# Mutating a minibinder against a Mut7-C RNAse domain-containing protein

Target, a Mut7-C RNAse domain-containing protein from Chloroflexota: MHAHGNSGSARFVADTMLGRLARWLRILGYDTHYDPALDDDALLRIAQAEDRILLTRDHALARRGGPSAFLIDHDDLLAQIQAIRQRFGDPLDAPFSRCPVCNARLVPVPREAVAAYVPAFVWQQHERFHRCPSCDRIYWPGTHFERMQAVLRALQIRCAPLEDHEGLRSSP

Starting binder: QRELAYVGADVEVVDEDGDYWLEIKLFPKKGKPKILNNIGELYLPEPKTEEDKKELEELAEEFKELIKKEIEANQ

All structures and mutational effects described here were inferred from computer predictions, not measured.

## Variant 1: Asn38 to Asp

This mutation in the binder's third strand was predicted to be tolerated, with no gain over the starting design, which remained the parent. Like Asn, the similarly shaped Asp lay against target Trp140 and Gly142 and hydrogen-bonded to the Gly142 backbone.

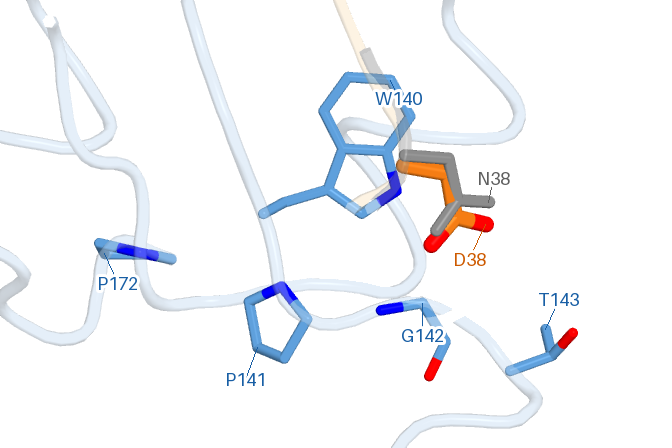
Asn38 to Asp near target Trp140 and Gly142, with the old side chain gray, the new one orange and target residues blue. Only one of the repeated predictions is pictured each time, with dashes for its possible hydrogen bonds; the discussion ignores those that don't recur across predictions.

## Variant 2: Glu3 to Val and Asp17 to Glu

These loop mutations left the ranking about level and were not kept. Position 3 only grazed target Ala116 either way. Glu17 still touched target Arg20, but traded Asp's salt bridge with target Arg23 for a hydrogen bond to the Arg20 backbone.

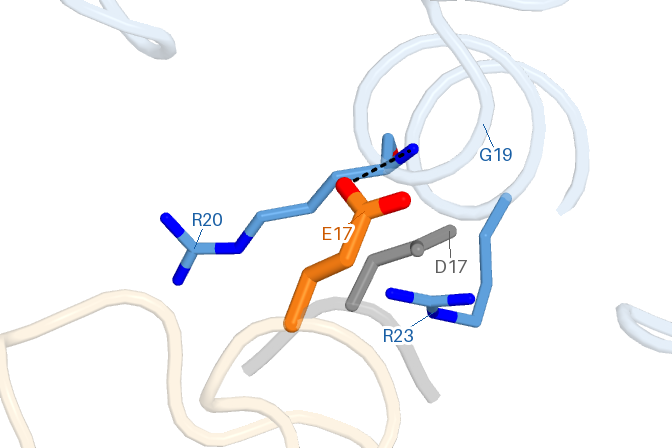
Asp17 to Glu beside target Arg20 and Arg23.

## Variant 3: Tyr6 to Lys, Leu66 to Ile and Glu70 to Asp

The variant was far less likely to bind, by the model, and could not be placed reliably. In the parent, loop residue Tyr6 rested on target Tyr117, while the helix presented Leu66 to target Phe121 and Glu70 to target Pro119 and Ala120. Losing an aromatic ring or shortening Glu70 could have hurt, but the effects could not be separated.

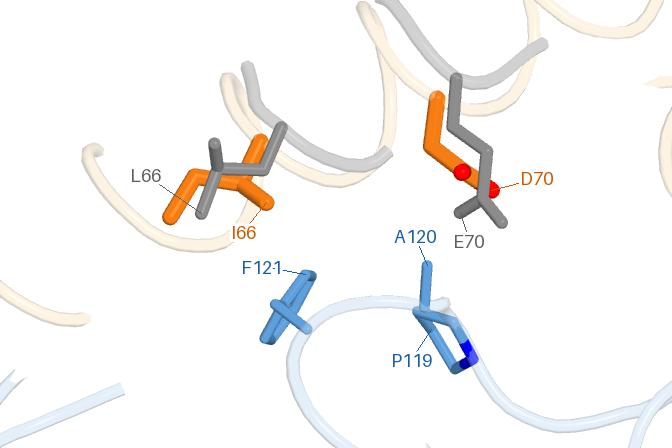
Glu70 to Asp and Leu66 to Ile, laid onto the parent's pose near target Pro119, Ala120 and Phe121.

## Variant 4: Leu36 to Met and Leu66 to Ala

The prediction put this pair level with the parent, which stayed. In the third strand, Met36 preserved Leu's nonpolar contacts with target Val118 and Trp140 and also reached Pro119. Even the small Ala66 touched target Phe121, suggesting that this helix position did not require bulk.

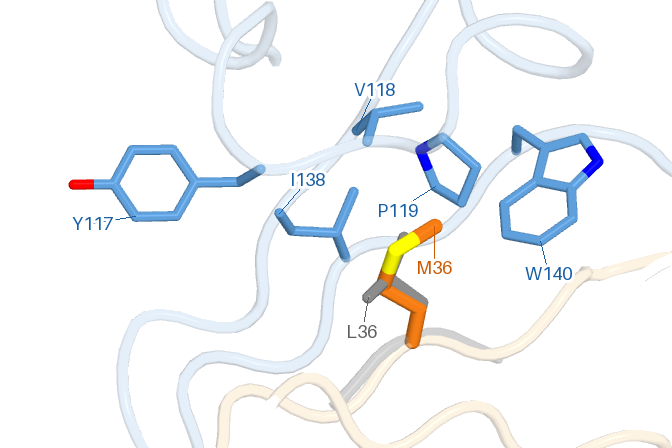
Leu36 to Met among target Val118, Pro119 and Trp140.

## Variant 5: Asn38 to Ser, Leu42 to Met and Ile67 to Phe

No clear change emerged in silico, and none was retained. The shorter Ser38 kept target Trp140 but lost Gly142, so that hydrogen bond appeared dispensable. Loop position 42 remained marginal to the interface. On the helix, Phe67 contacted target Pro119 but not Phe121, whereas Ile had met both.

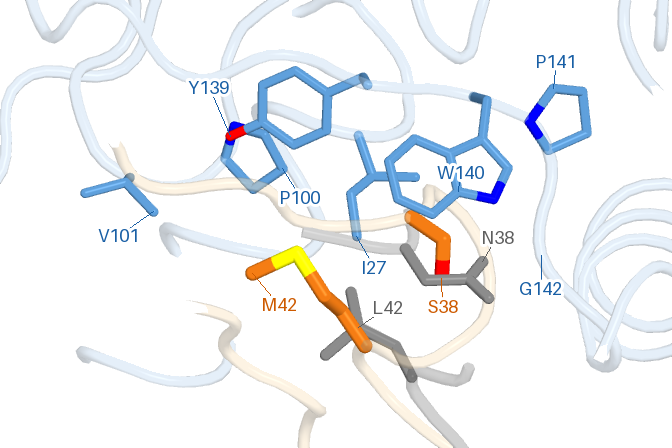
Asn38 to Ser and Leu42 to Met near target Pro100, Trp140 and Gly142.

## Variant 6: Ile35 to Tyr, Asn38 to Tyr and Ala73 to Glu

Together these were predicted to be neutral, leaving the parent in place. Like Ile, Tyr35 lay on target Arg137 and paired with the backbone of target Ile138, a strand interaction that many side chains can support. Tyr38 touched target Trp140 and Gly142 without Asn's hydrogen bond. Helix position 73 had no lasting target contact.

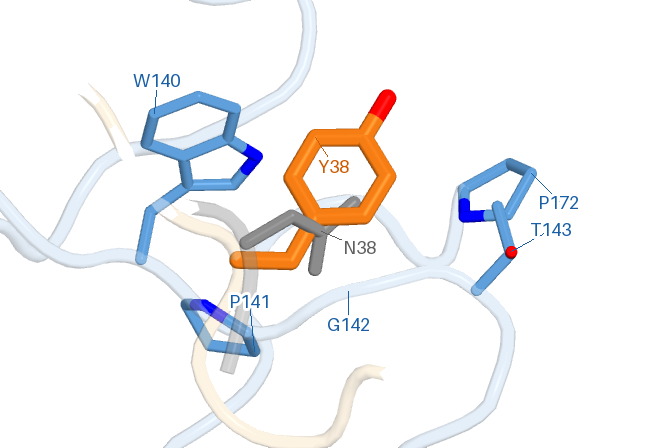
Asn38 to Tyr beside target Trp140 and Gly142.

## Variant 7: Asn37 to Tyr and Pro45 to Trp

This variant ranked alongside the parent and was set aside. Tyr37 preserved the strand's interactions with target Arg137, Ile138 and Tyr139, adding contact with Val101. In the following loop, Trp45 extended Pro's contact with target Trp24 and Leu78 to Leu77. The extra nonpolar contact brought no evident benefit.

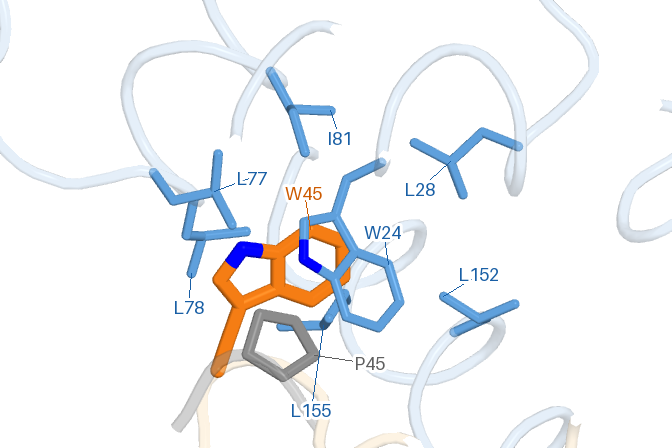
Pro45 to Trp near target Trp24, Leu77 and Leu78.

## Variant 8: Pro45 to Leu

Leu came out even with Pro in the prediction and was not adopted here. It suited the hydrophobic patch, adding target Leu77 and Val151 to Trp24 and Leu78. Losses elsewhere, including binder Ile39's contact with target Phe145, may have offset this.

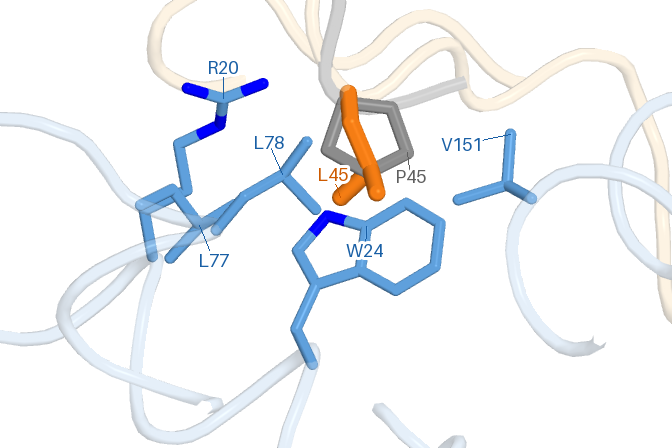
Pro45 to Leu among target Trp24, Leu77, Leu78 and Val151.

## Variant 9: Gly40 to Ala

The model tolerated this loop mutation without preferring it, so Gly stayed. Both residues merely brushed target Trp140, His144 and Met148. There seemed to be room for a methyl group, but little for it to gain.

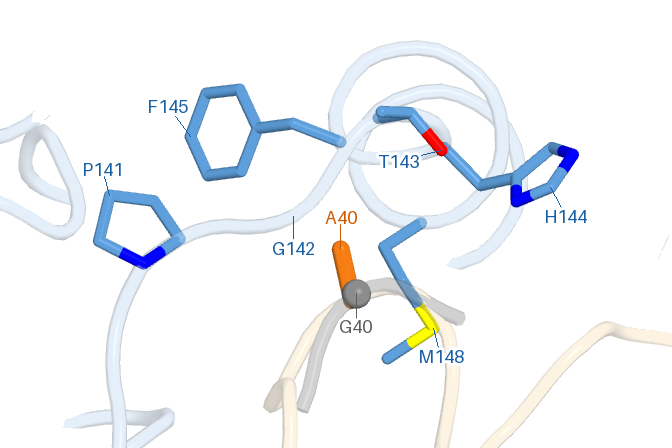
Gly40 to Ala near target His144 and Met148.

## Variant 10: Ala5 to Val, Glu41 to Gln and Leu59 to Ile

The ranking hardly moved, and the parent stood. Val5 preserved Ala's backbone hydrogen bond with target Ala116 and its packing against Tyr117. In the loop, neutral Gln41 still hydrogen-bonded to the side chain of target Thr143, but lost Glu's bonds to that residue's backbone and to His144. Helix residue Ile59 came into faint contact with target Thr143.

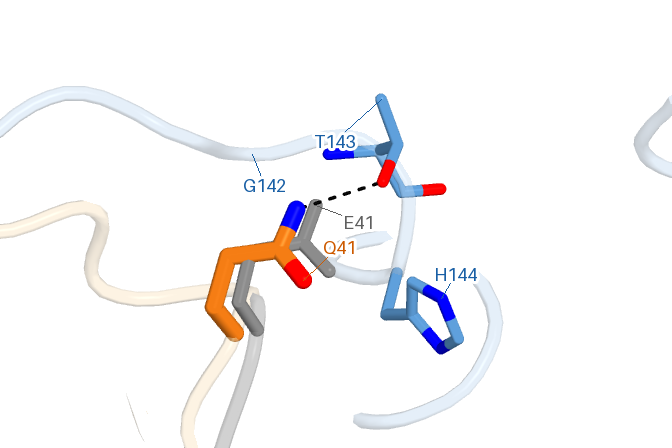
Glu41 to Gln beside target Thr143 and His144.

## Variant 11: Glu23 to Asp, Asn38 to Asp and Ile39 to Met

This combination outperformed the parent in silico and replaced it. In the second strand, Asp23 kept the salt bridge with target Arg137, while Asp38 still hydrogen-bonded to target Gly142. Met39, just past the third strand, retained target Phe96, Tyr139 and the backbone bond with Trp140, but lost Phe145.

Asp38 alone had been neutral, which pointed toward the shorter acid, the flexible Met or the combination. The contacts did not reveal which.

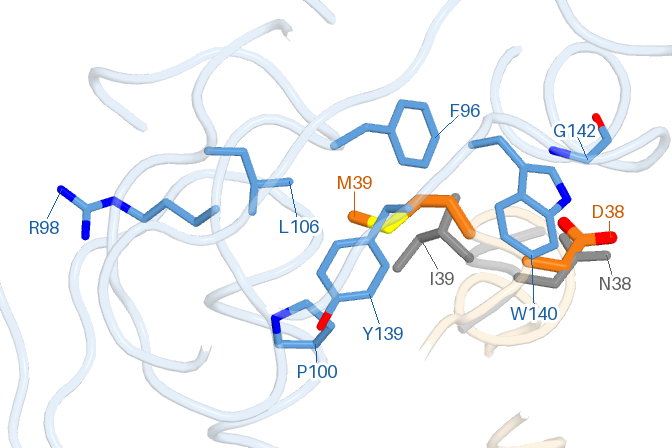
Ile39 to Met and Asn38 to Asp near target Phe96, Tyr139, Trp140 and Gly142.

## Variant 12: Glu70 to Gln

This helix mutation was predicted to be severely damaging and was discarded. Gln kept the packing and backbone hydrogen bond with target Ala120 but lost Pro119. Farther away, binder Pro45 lost target Arg20 and Trp24. Contact with Pro119 had lapsed harmlessly in earlier variants, so the local contacts poorly explained the drop. Glu's negative charge may have mattered.

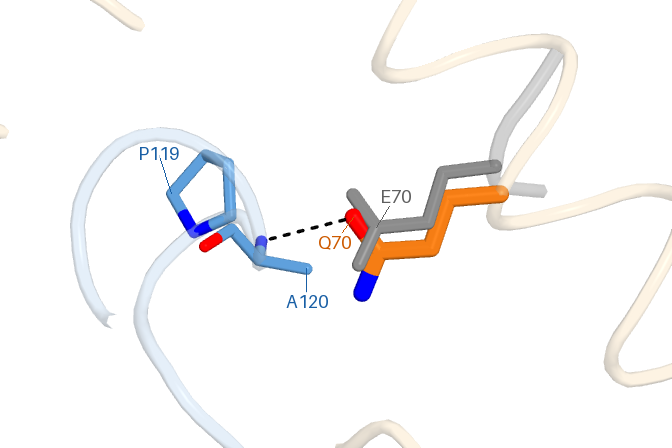
Glu70 to Gln beside target Pro119 and Ala120.

## Variant 13: Phe63 to Tyr

With Tyr on the helix, the design was more likely to bind, by the model, and became the parent. Both rings rested against target Phe121, and the hydroxyl had no evident target partner. A salt bridge appeared between binder Glu46 and target Arg147, but nothing local explained the gain.

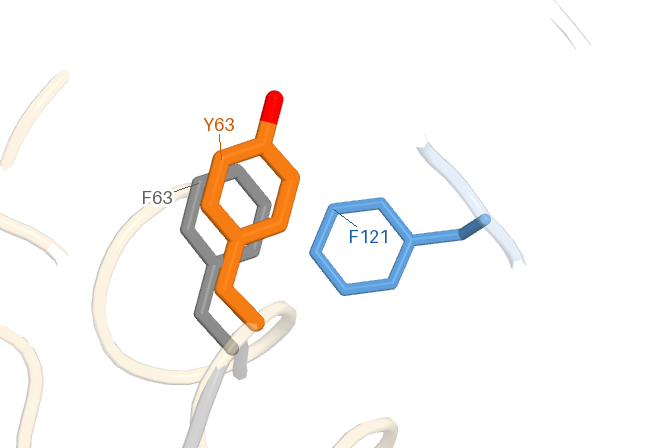
Phe63 to Tyr against target Phe121.

## Variant 14: Asn37 to Asp and Leu42 to Gln

The pair ranked worse and was dropped. Asp37 turned a hydrogen bond with target Arg137 into a salt bridge, but lost the backbone bond with target Trp140. Polar Gln42 gave up the packing on target Pro100 that Leu made in this parent. Either loss may have outweighed the new charge pair.

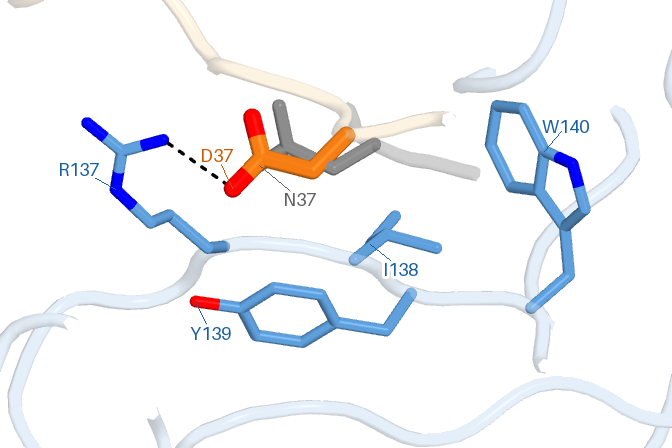
Asn37 to Asp beside target Arg137, Tyr139 and Trp140.

## Variant 15: Arg2 to Asn and Asn37 to Tyr

The variant fell far behind the parent in the prediction. Near the binder's N-terminus, Arg2 had hydrogen-bonded to the backbones of target Ala115 and Val118 and packed against Ala120, whereas the shorter Asn held no stable contact. Tyr37 kept the strand pairing but lost the hydrogen bond to target Arg137, and binder Asp23's salt bridge there vanished too.

Tyr37's earlier tolerance made the loss of Arg2 the likelier cause, although the parent had since changed.

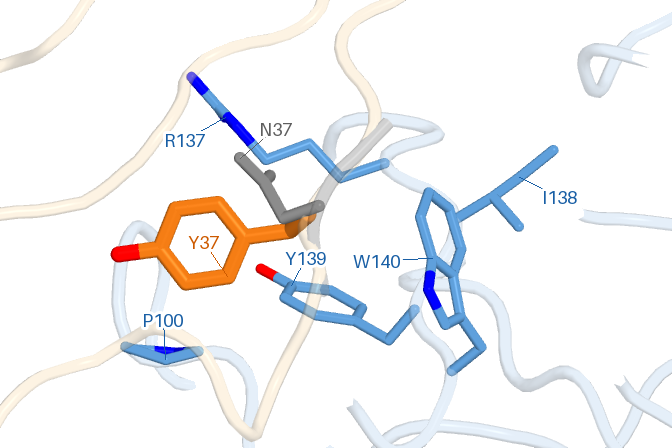
Asn37 to Tyr near target Arg137, Ile138, Tyr139 and Trp140.

## Variant 16: Asp17 to Glu, Glu46 to Asp and Ile67 to Glu

This set badly underperformed in silico, yielding no trustworthy binding pose, and was rejected. Asp17 had been peripheral in this parent, and Glu was tolerated there before. Shortening loop residue Glu46 could have broken its salt bridge with target Arg147. The stronger suspect was Glu67, which put a charge where Ile had packed against nonpolar target Pro119 and Phe121.

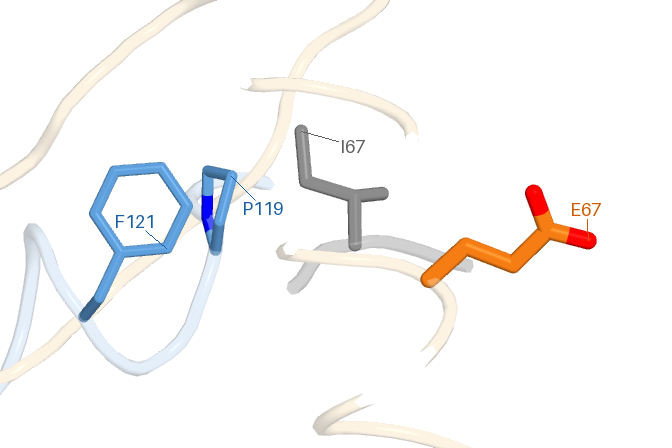
Ile67 to Glu, laid onto the parent's pose beside target Pro119 and Phe121.

## Variant 17: Tyr43 to Leu and Pro45 to Leu

These loop mutations were predicted to be advantageous and were carried forward. Tyr43 had only skimmed target Trp24, whereas Leu43 hydrogen-bonded to it through the backbone and packed against target Trp24, Ile27 and Met148. Leu45 extended Pro's contact with Trp24 to target Leu77, Leu78 and Val151.

Better coverage of this hydrophobic surface plausibly outweighed the loss of binder Glu46's salt bridge. Leu45 alone had been neutral in an earlier parent, so it may have needed Leu43.

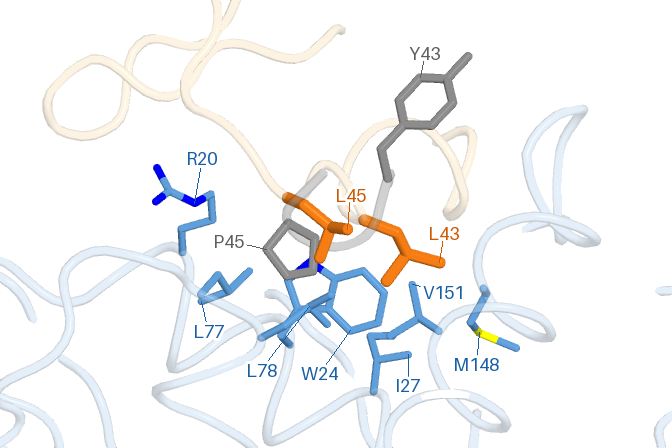
Tyr43 to Leu and Pro45 to Leu among target Trp24, Ile27, Leu77, Leu78, Met148 and Val151.

## Variant 18: Asp23 to Arg, Gly40 to Asn and Leu44 to Val

The design ranked far worse, and the parent was retained. Arg23 replaced the acid paired with target Arg137 with a like charge, abolishing the salt bridge. Asn40 pressed against target Gly142, His144, Phe145 and Met148, where Gly had made little contact, and Val44 lost Leu's backbone hydrogen bond to target Trp24. Binder Ile35 also lost its strand pairing with target Ile138. Repulsion, crowding or a distorted loop could each have contributed.

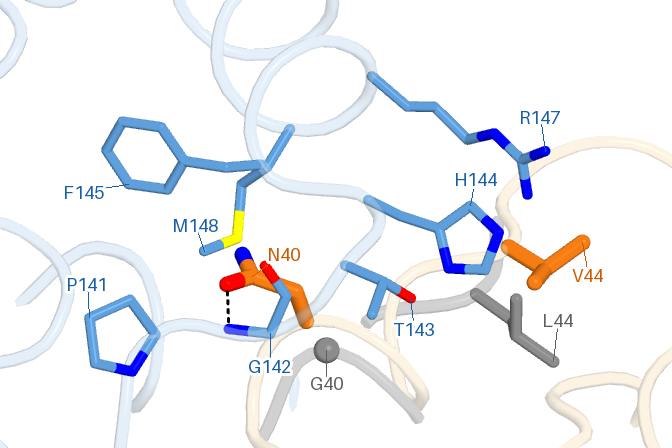
Gly40 to Asn and Leu44 to Val near target Gly142, His144, Phe145 and Met148.

## The final design

Variant 17 was the best overall and ranked far above the start, with a confidently predicted interface. It carried Glu23 to Asp, Asn38 to Asp, Ile39 to Met, Tyr43 to Leu, Pro45 to Leu and Phe63 to Tyr.

Final binder: QRELAYVGADVEVVDEDGDYWLDIKLFPKKGKPKILNDMGELLLLEPKTEEDKKELEELAEEYKELIKKEIEANQ

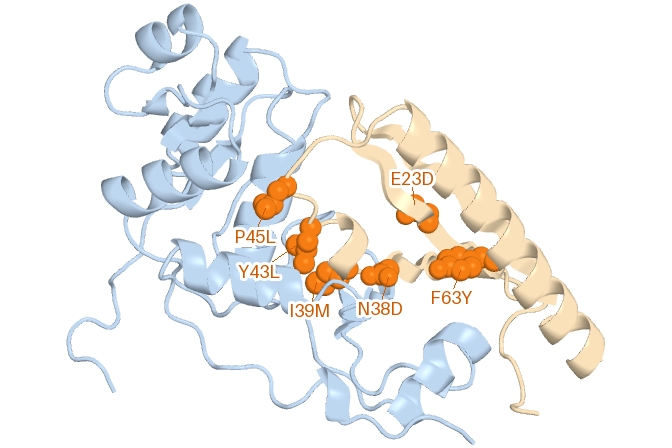
The final complex, with the target pale blue, the binder pale orange and side chains that differ from the start as orange spheres.

## What the predictions favored against this target

The preferred binder paired the backbone of residues 35 to 39 with target Ile138 and Trp140, with nonpolar side chains at 36 and 39. Position 38 accepted varied chemistry. Leucines at 43 and 45 covered the hydrophobic patch around target Trp24, while Tyr63 and a nonpolar residue at 67 met target Phe121 and Pro119.

Around these contacts, the predictions favored Arg2 reaching the target backbone, Glu70 beside target Ala120, and an acid at 23 facing target Arg137. Binder Asp19 and Lys34 also formed salt bridges, with target Arg20 and Arg23 and with target Asp136 respectively, but were never varied.

The clearest change to avoid was Glu70 to Gln. Combined mutations also cautioned against shortening Arg2, reversing the charge at 23, enlarging position 40 beyond Ala, making position 42 polar, or placing an acid at 37 or 67.